Student: A loop arginine stands out at this site, met by both an aspartate and a phenylalanine of the starting nanobody. The target is an alphaproteobacterial protein of the dopa 4,5-dioxygenase family.

Target: MACFSDYHAHVYFDPSETEEAGALCMRMRDELGVAMGRVHARPVGPHPRGSCQMTIPADRIGAAIAWMMENRGHFTIFCHGNSGNDLDDHTRHVMWLGDSEALNLAQFGSNQSKM

Starting nanobody: QVQLVESGGGLVQAGGSLRLSCAASGITFEKYAMAWYRQDPGKQRALVARIAVAGFADYDDSVKGRFTISRDNAKNTVHLQMNSLKPEDTAVYYCNARDSYTGYDYWGQGTQVTVSS

The predicted pose of the binder on its target:
Amino acid sequence: MACFSDYHAHVYFDPSETEEAGALCMRMRDELGVAMGRVHARPVGPHPRGSCQMTIPADRIGAAIAWMMENRGHFTIFCHGNSGNDLDDHTRHVMWLGDSEALNLAQFGSNQSKM
Amino acid sequence: QVQLVESGGGLVQAGGSLRLSCAASGITFEKYAMAWYRQDPGKQRALVARIAVAGFADYDDSVKGRFTISRDNAKNTVHLQMNSLKPEDTAVYYCNARDSYTGYDYWGQGTQVTVSS
Repeated sequence: MACFSDYHAHVYFDPSETEEAGALCMRMRDELGVAMGRVHARPVGPHPRGSCQMTIPADRIGAAIAWMMENRGHFTIFCHGNSGNDLDDHTRHVMWLGDSEALNLAQFGSNQSKM
Repeated sequence: QVQLVESGGGLVQAGGSLRLSCAASGITFEKYAMAWYRQDPGKQRALVARIAVAGFADYDDSVKGRFTISRDNAKNTVHLQMNSLKPEDTAVYYCNARDSYTGYDYWGQGTQVTVSS
């Protein structure tokens, strides 16, 4: 039973780290064949810092976790499953590589899907 | 100097098959994502198939089940097996290698595939 259609991994970074974080995400994209979003130098949505979203198909999540463990360095990565319930996906269906950080969850009070 | 040389294109009847090959030199091949793109007149190049460094393959929906991308790291080659060809598959096909650290794309010269009805 597949509870998640895919996963997001958000690489968090400070402004001075924007290029390095982008380079990490490009490596992940090309080494695993996963989709890379825009590199946001400022907080967007629920994210507490600059971020870049990686979208990971369910059949690649195992390889992606191993890759992130080996390669993330000092970057915190917030990973979550996508179930169709945004609040659950940002509170319950989560995995943190590095220290967890406070998310801005106010936008998820209506239980609407948002990616 | 990086070189990507395509071969295997040509004229084929609908329903037929072609196997495109791309020989790469001047790169550490096994560290590059490899892909095939197509270009129609007046349009941007469009992804047909990609094979990641780790070996995962992705396909445009229009070719799933008909085309197969593969790589041979010992021979520095990537292949596109094109089965059940349709006239709509007619295009110039380009080999692509992407440097995962810089994001830079290297391109071949292209090979023409023409599918007659």

Numbering runs sequentially along each chain, with no antibody scheme. How do the two meet?

Tutor: That arginine is the target's Arg60. The binder's CDR2 reaches it and also hydrogen-bonds to the backbone of the target's helical Asp30 and Glu31, while CDR3 lies by Arg27 and Arg29. All structures and outcomes here are computed by a model, not measured in an assay. Each variant is compared with the template, the best design so far.

Student: Does Ala54Leu + Asp58Asn + Gly103Phe leave predicted binding unchanged?

Tutor: No, it goes up, and this becomes the template. In CDR2, Leu54 keeps the backbone bond to the target's Glu31 and adds packing against Glu31 and Leu32. Asn58 trades a salt bridge to Arg60 for hydrogen bonds to Arg60 and the Gly33 backbone. In CDR3, Phe103 covers Met26 and Arg27, where glycine made no lasting contact. The binder's Ala33 loosens from Asp30. Added nonpolar contact plausibly helps, but the credit cannot be divided.

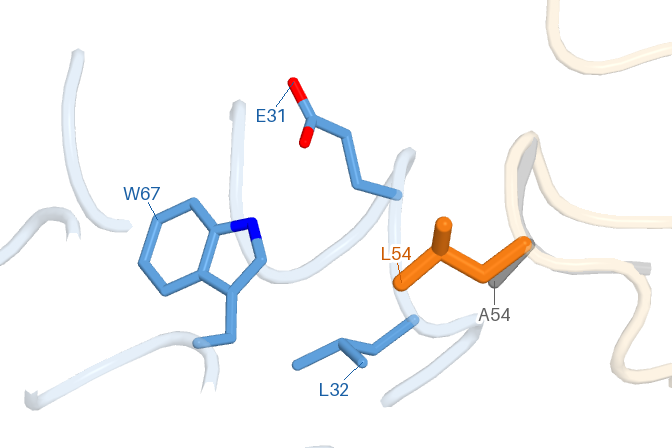
Ala54Leu near Glu31, Leu32 and Trp67, with the old side chain gray, the new one orange and target residues blue. In every panel, a dashed line is a polar contact in that particular model; the discussion ignores those that don't recur across predictions.

Student: Is Val53Thr + Phe56Gly + Phe103Tyr bad news for predicted binding?

Tutor: Yes, very bad, so the template stays. The model finds no reliable docking, leaving only the old contacts to reason from. Val53 rests against the target's Glu31, and Phe56 against Leu32, Arg60 and Ala63. Glycine removes that ring while the other mutations add hydroxyls at packed positions; any could hurt.

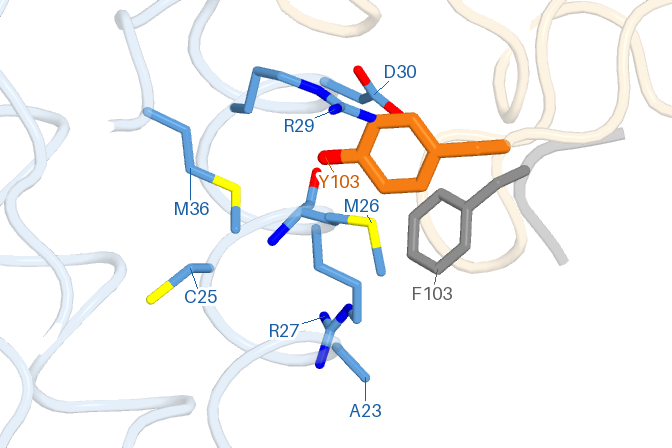
Phe103Tyr laid onto the template's pose, near target Met26, Arg27 and Asp30.

Student: What happens to binding in the Ala33Asn variant?

Tutor: It likely falls sharply, with no dependable pose, and the mutation is dropped. The binder's Ala33, in CDR1, only grazes the target's Asp30. Since this mutation comes alone, I infer that a larger, polar side chain fits poorly there.

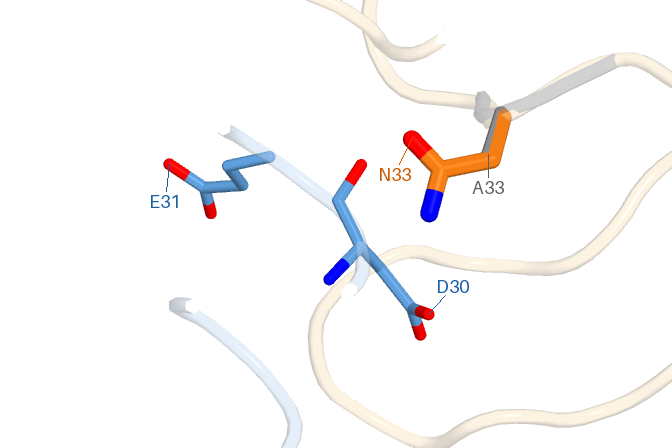
Ala33Asn overlaid on the template's pose beside target Asp30 and Glu31.

Student: Does Ala33Gly + Phe56Ile + Arg98Gly leave predicted binding unchanged?

Tutor: No, it plunges, and the template stands. The placement becomes uncertain. CDR3's Arg98 forms a salt bridge with the target's Asp30, despite the like charge of nearby Arg29, and glycine cannot replace it. Isoleucine also lacks Phe56's flat face, and the new glycines may loosen the loops.

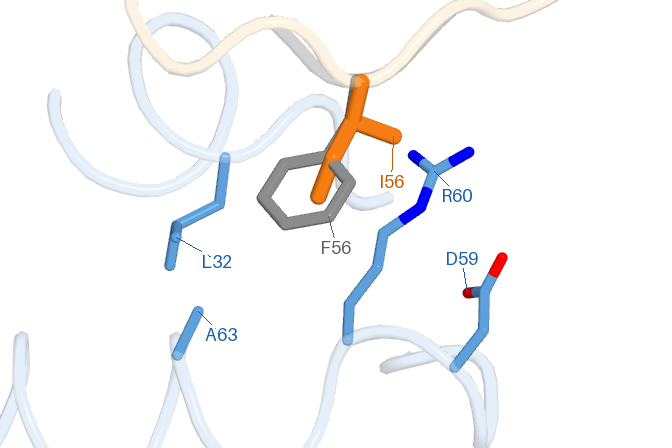
Phe56Ile superimposed on the template's pose, near target Leu32, Arg60 and Ala63.

Student: Is Phe56Glu + Tyr101Asn bad news for predicted binding?

Tutor: Yes, it is far weaker, with no convincing complex, so neither is kept. Glutamate might seem a partner for the target's Arg60, but it also brings charge to nonpolar Leu32 and Ala63. Meanwhile CDR3 gives up Tyr101, which lies against Arg27 and hydrogen-bonds to it.

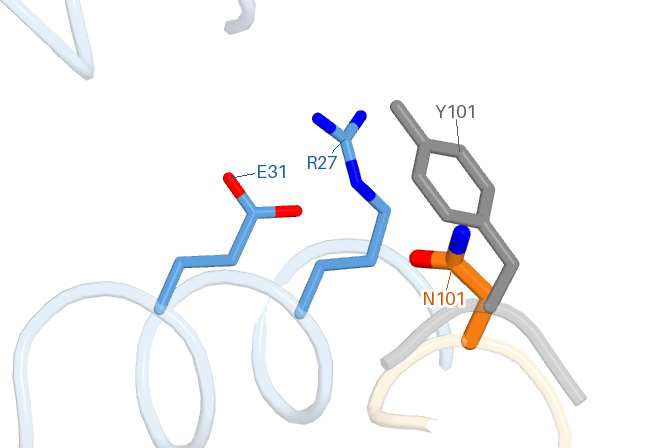
Tyr101Asn placed on the template's pose beside target Arg27 and Glu31.

Student: What happens to binding in the Phe29Val + Tyr101Thr variant?

Tutor: It likely goes up, and both mutations enter the template. The binder's position 29, in CDR1, has no stable target contact before or after, and Thr101 loses the tyrosine's hold on Arg27. The contacts do not explain the gain.

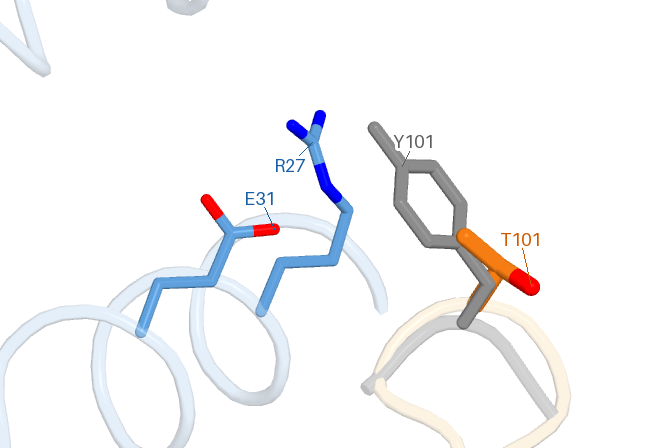
Tyr101Thr beside target Arg27 and Glu31.

Student: Does Ala52Pro + Phe103Tyr leave predicted binding unchanged?

Tutor: No, it drops steeply and the docking is unresolved, so we keep the template. CDR2's Ala52 touches the target's Leu32, and proline could distort the neighbouring backbone that bonds to the helix. Phe103, now resting on Ala23, Met26 and Arg27, may also tolerate a hydroxyl poorly.

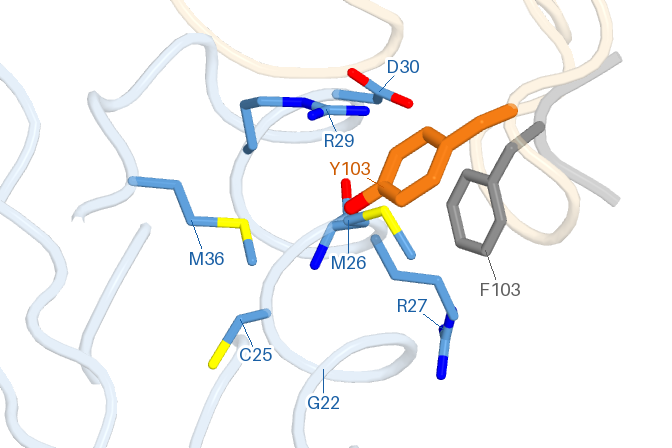
Phe103Tyr laid onto the template's pose, near target Cys25, Met26 and Arg27.

Student: Is Asn58His bad news for predicted binding?

Tutor: Yes, severely, and Asn58 stays. Its small amide hydrogen-bonds to the target's Arg60 and Gly33 backbone. Histidine can donate and accept too, but yields no trustworthy pose, perhaps because its bulkier ring cannot match that geometry.

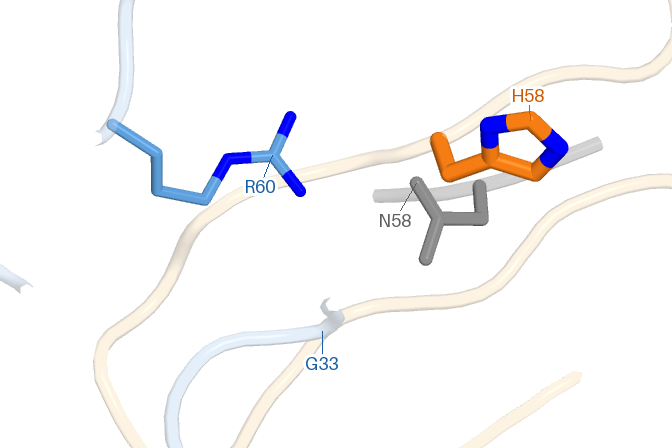
Asn58His near target Gly33 and Arg60.

Student: What happens to binding in the Leu54Lys + Asn58Glu + Phe103Leu variant?

Tutor: It likely falls a long way, without a settled pose, and none is retained. Lysine puts charge where Leu54 meets the target's Leu32. Glutamate is longer than Asn58 and lacks its side-chain donor, and leucine offers the helix less surface than Phe103. These costs cannot be separated.

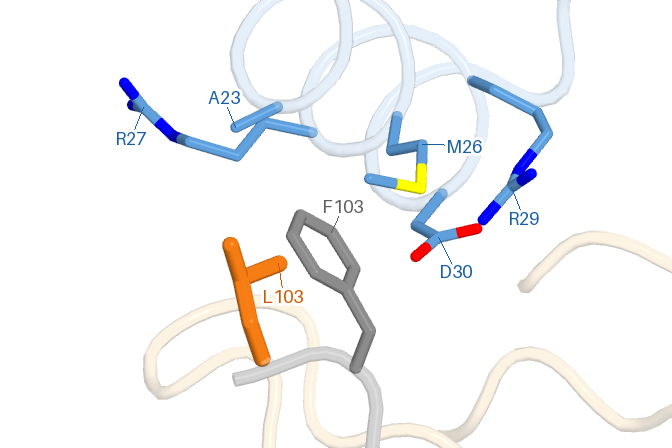
Phe103Leu near target Ala23, Met26 and Arg27.

Student: Does Ala52Ser + Leu54Phe leave predicted binding unchanged?

Tutor: No, it goes far down, and the template remains. Both original residues contact the target's Leu32. Serine adds polarity and phenylalanine adds bulk, so either might spoil a close fit, though the variant's pose is too uncertain to tell.

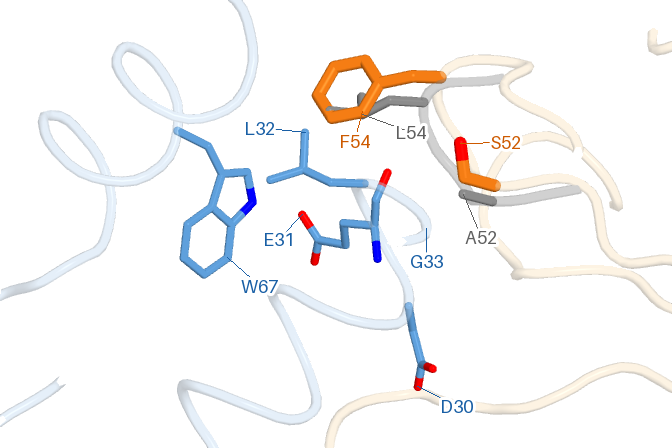
Leu54Phe + Ala52Ser overlaid on the template's pose, near target Glu31, Leu32 and Trp67.

Student: Is Asp105Glu bad news for predicted binding?

Tutor: No, it is good news, and Glu105 joins the template. Neither acid at this CDR3 position makes lasting contact with the target. The binder's Arg98 stops packing against Asp30 but retains the salt bridge. The longer side chain may adjust the loop, yet the contacts offer no clear explanation.

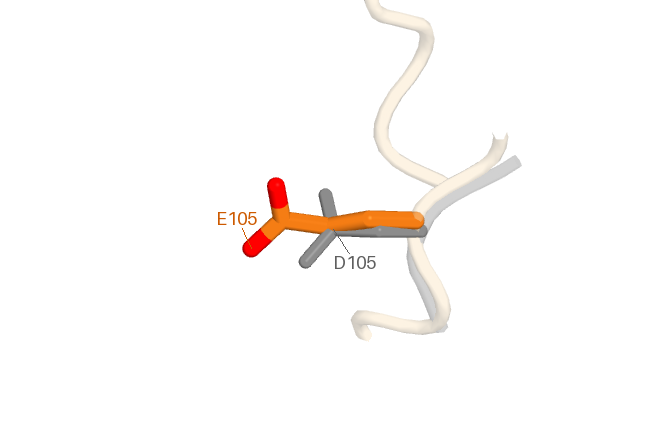
Asp105Glu, with no target residue close enough to draw.

Student: What happens to binding in the Val53Asp + Leu54Phe + Ser100Asn variant?

Tutor: It likely drops heavily, with no reliable placement, so all are discarded. Val53 bonds to the backbone of the target's Asp30 and leans on Glu31, so aspartate there could be repelled. Leu54 again grows bulkier, as does CDR3's Ser100, which only brushes Arg27, Asp30 and Glu31.

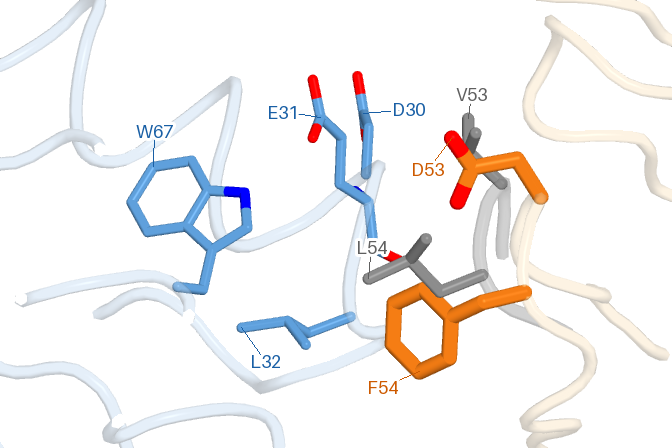
Leu54Phe + Val53Asp superimposed on the template's pose, near target Asp30, Glu31 and Leu32.

Student: Does Ala52Asn + Ser100Asp + Phe103Tyr leave predicted binding unchanged?

Tutor: No, it is much weaker and the pose is doubtful; the template holds. Asn52 brings an amide to the target's Leu32, and Asp100 brings negative charge toward Asp30 and Glu31. Tyr103 again appears in a poor variant, but always with other mutations, so its own effect is unknown.

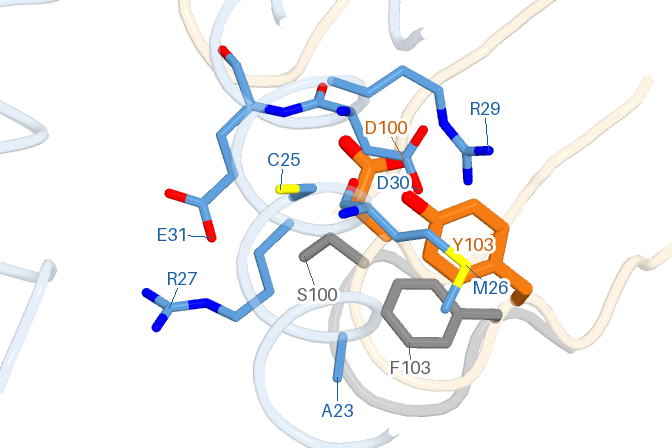
Phe103Tyr + Ser100Asp placed on the template's pose, near target Met26, Arg27, Asp30 and Glu31.

Student: Is Phe56Glu + Ser100His + Phe103Glu bad news for predicted binding?

Tutor: Yes, very, and nothing carries forward. No credible complex emerges. Both rings cover nonpolar target surface next to an arginine, and glutamates presumably cannot replace that packing through charge attraction. Histidine may also crowd the space around position 100.

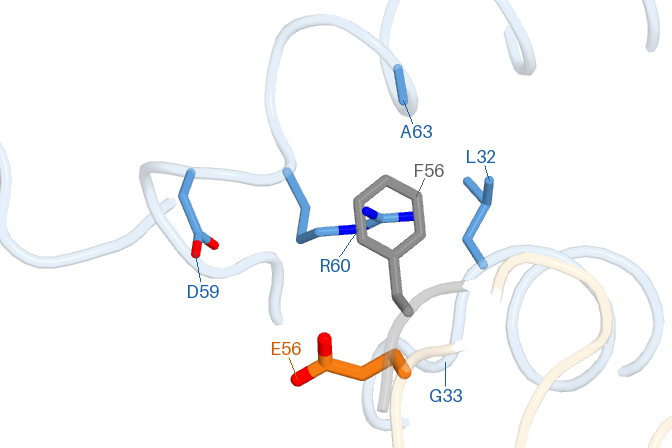
Phe56Glu near target Leu32, Arg60 and Ala63.

Student: What happens to binding in the Asn58Asp + Arg98Tyr + Phe103Gly variant?

Tutor: It likely goes far down, so the template stays, but here the new contacts are visible. Asp58 regains the salt bridge to the target's Arg60 while losing the bond to Gly33. Tyr98 packs against Asp30 without pairing charges, and Gly103 leaves Ala23, Met26 and Arg27 uncovered. The binder's Ala57 also loses its backbone bond to Arg60. The restored salt bridge apparently cannot offset all this.

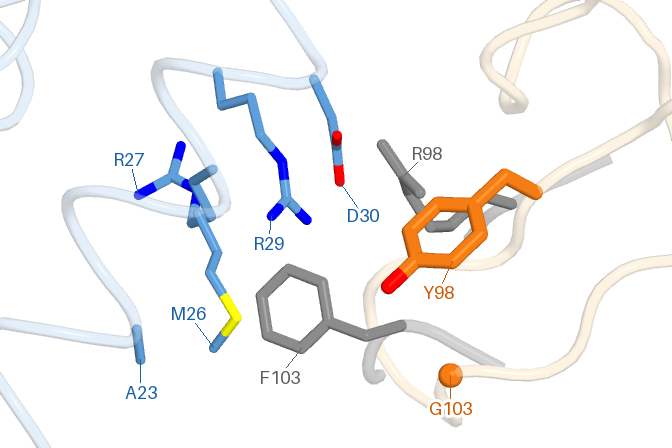
Arg98Tyr + Phe103Gly near target Met26, Arg27, Arg29 and Asp30.

Student: Does Val53Ala + Leu54Gln + Phe56Leu leave predicted binding unchanged?

Tutor: No, it falls sharply, with no secure docking, and the variant is set aside. Each mutation shrinks a CDR2 side chain or makes it polar. Together they probably thin the packing over the target's Glu31, Leu32 and Ala63.

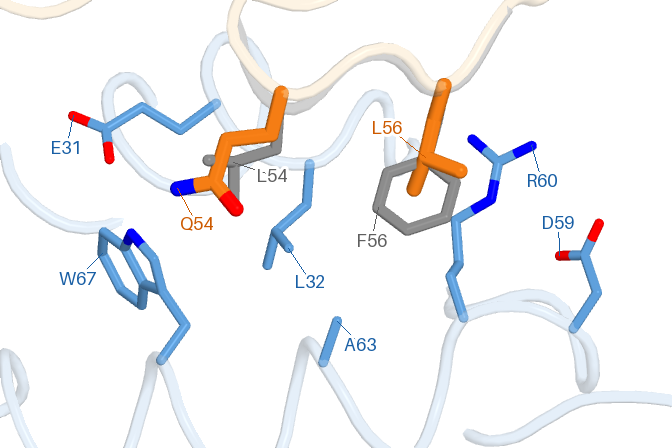
Phe56Leu + Leu54Gln laid onto the template's pose, near target Glu31, Leu32, Arg60 and Ala63.

Student: Is Ala57Pro bad news for predicted binding?

Tutor: No, neither good nor bad, and the template keeps alanine. The backbone bond from this CDR2 position to the target's Arg60 survives, which makes sense because proline still has a carbonyl to accept it.

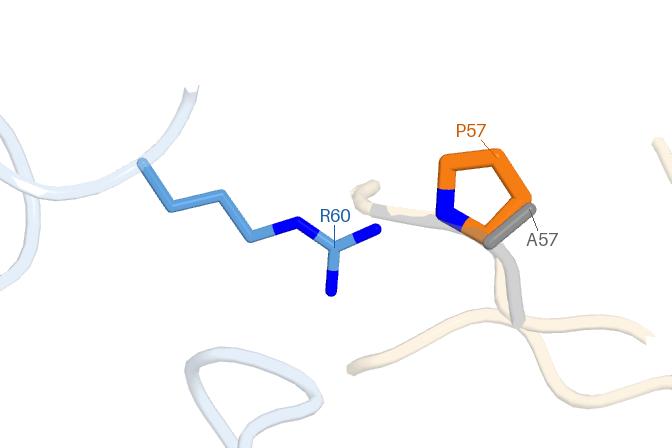
Ala57Pro beside target Arg60.

Student: What happens to binding in the Leu54Pro + Ala57Gly variant?

Tutor: It likely drops steeply, leaving no dependable pose, and neither is adopted. Leu54 bonds backbone to backbone with the target's Glu31. Proline lacks the amide hydrogen that such a bond may need and changes the packing against Leu32, while Gly57 could make CDR2 floppier.

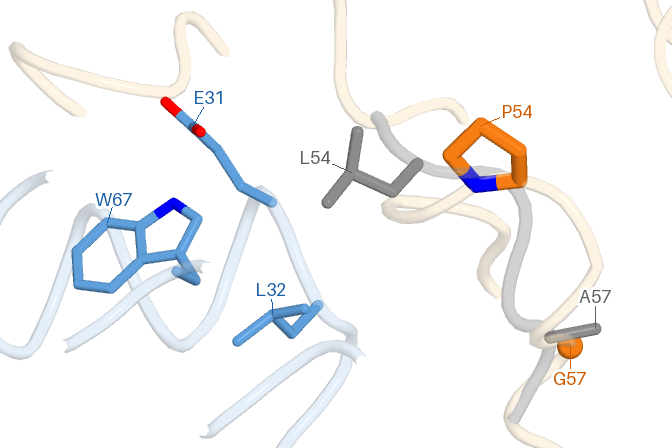
Leu54Pro + Ala57Gly overlaid on the template's pose, near target Glu31, Leu32 and Trp67.

Student: Does Thr101Tyr leave predicted binding unchanged?

Tutor: Yes, about unchanged, so Thr101 stays. Tyrosine recovers its packing and hydrogen bond with the target's Arg27, and the binder's Ser100 gains a hydrogen bond to Glu31. Extra contacts need not improve a prediction.

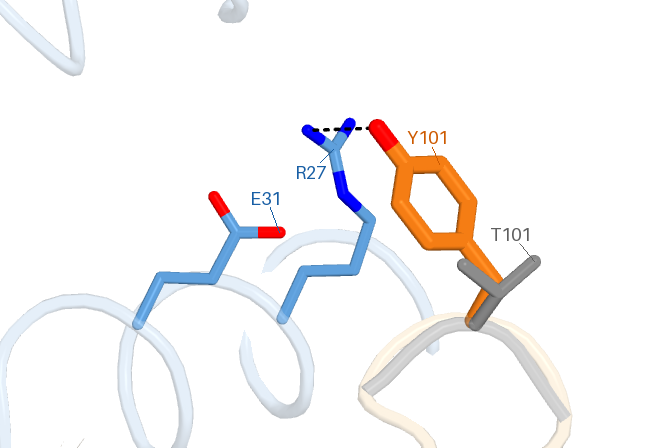
Thr101Tyr beside target Arg27 and Glu31.

Student: Which design comes out best overall?

Tutor: The one carrying Phe29Val + Ala54Leu + Asp58Asn + Tyr101Thr + Gly103Phe + Asp105Glu. Its predicted binding is far better than the start's, and its interface is modelled with confidence.

Final nanobody: QVQLVESGGGLVQAGGSLRLSCAASGITVEKYAMAWYRQDPGKQRALVARIAVLGFANYDDSVKGRFTISRDNAKNTVHLQMNSLKPEDTAVYYCNARDSTTFYEYWGQGTQVTVSS

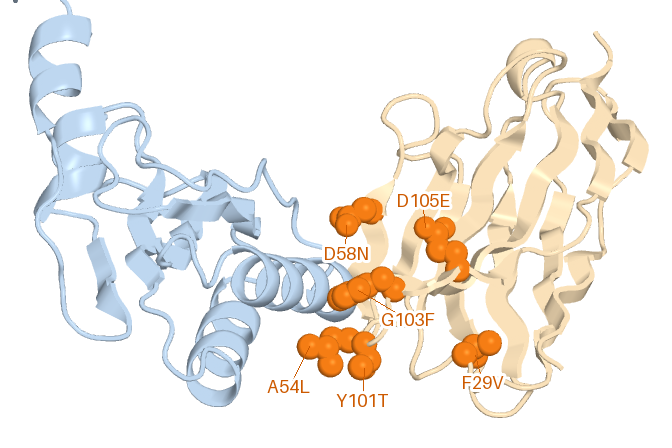
The final complex, target pale blue and binder pale orange, with side chains that differ from the start as orange spheres.

Student: What does this target want from a binder?

Tutor: The predictions favor a CDR2 that bonds to the backbone of the target's Asp30 and Glu31 and covers the surface around Leu32 with nonpolar side chains: small Ala52, aliphatic Val53 and Leu54, and aromatic Phe56, which extends to Arg60 and Ala63. They favor a compact amide at binder position 58, linking Gly33 and Arg60, with the backbone at 57 also bonding to Arg60. Along the helix, they favor small Ala33 and positive Arg98 by Asp30, and Phe103 across Ala23, Met26 and Arg27. Positions 57 and 101 allow some choice of side chain, while Val29 and Glu105 accompany predicted gains without steady target contact.

The clearest things to avoid are asparagine at binder position 33 and histidine at 58, each tested alone. The predictions also disfavor removing the rings at 56 and 103, putting charge on the nonpolar contacts, and introducing proline at 52 or 54, though those warnings rest on combined mutations.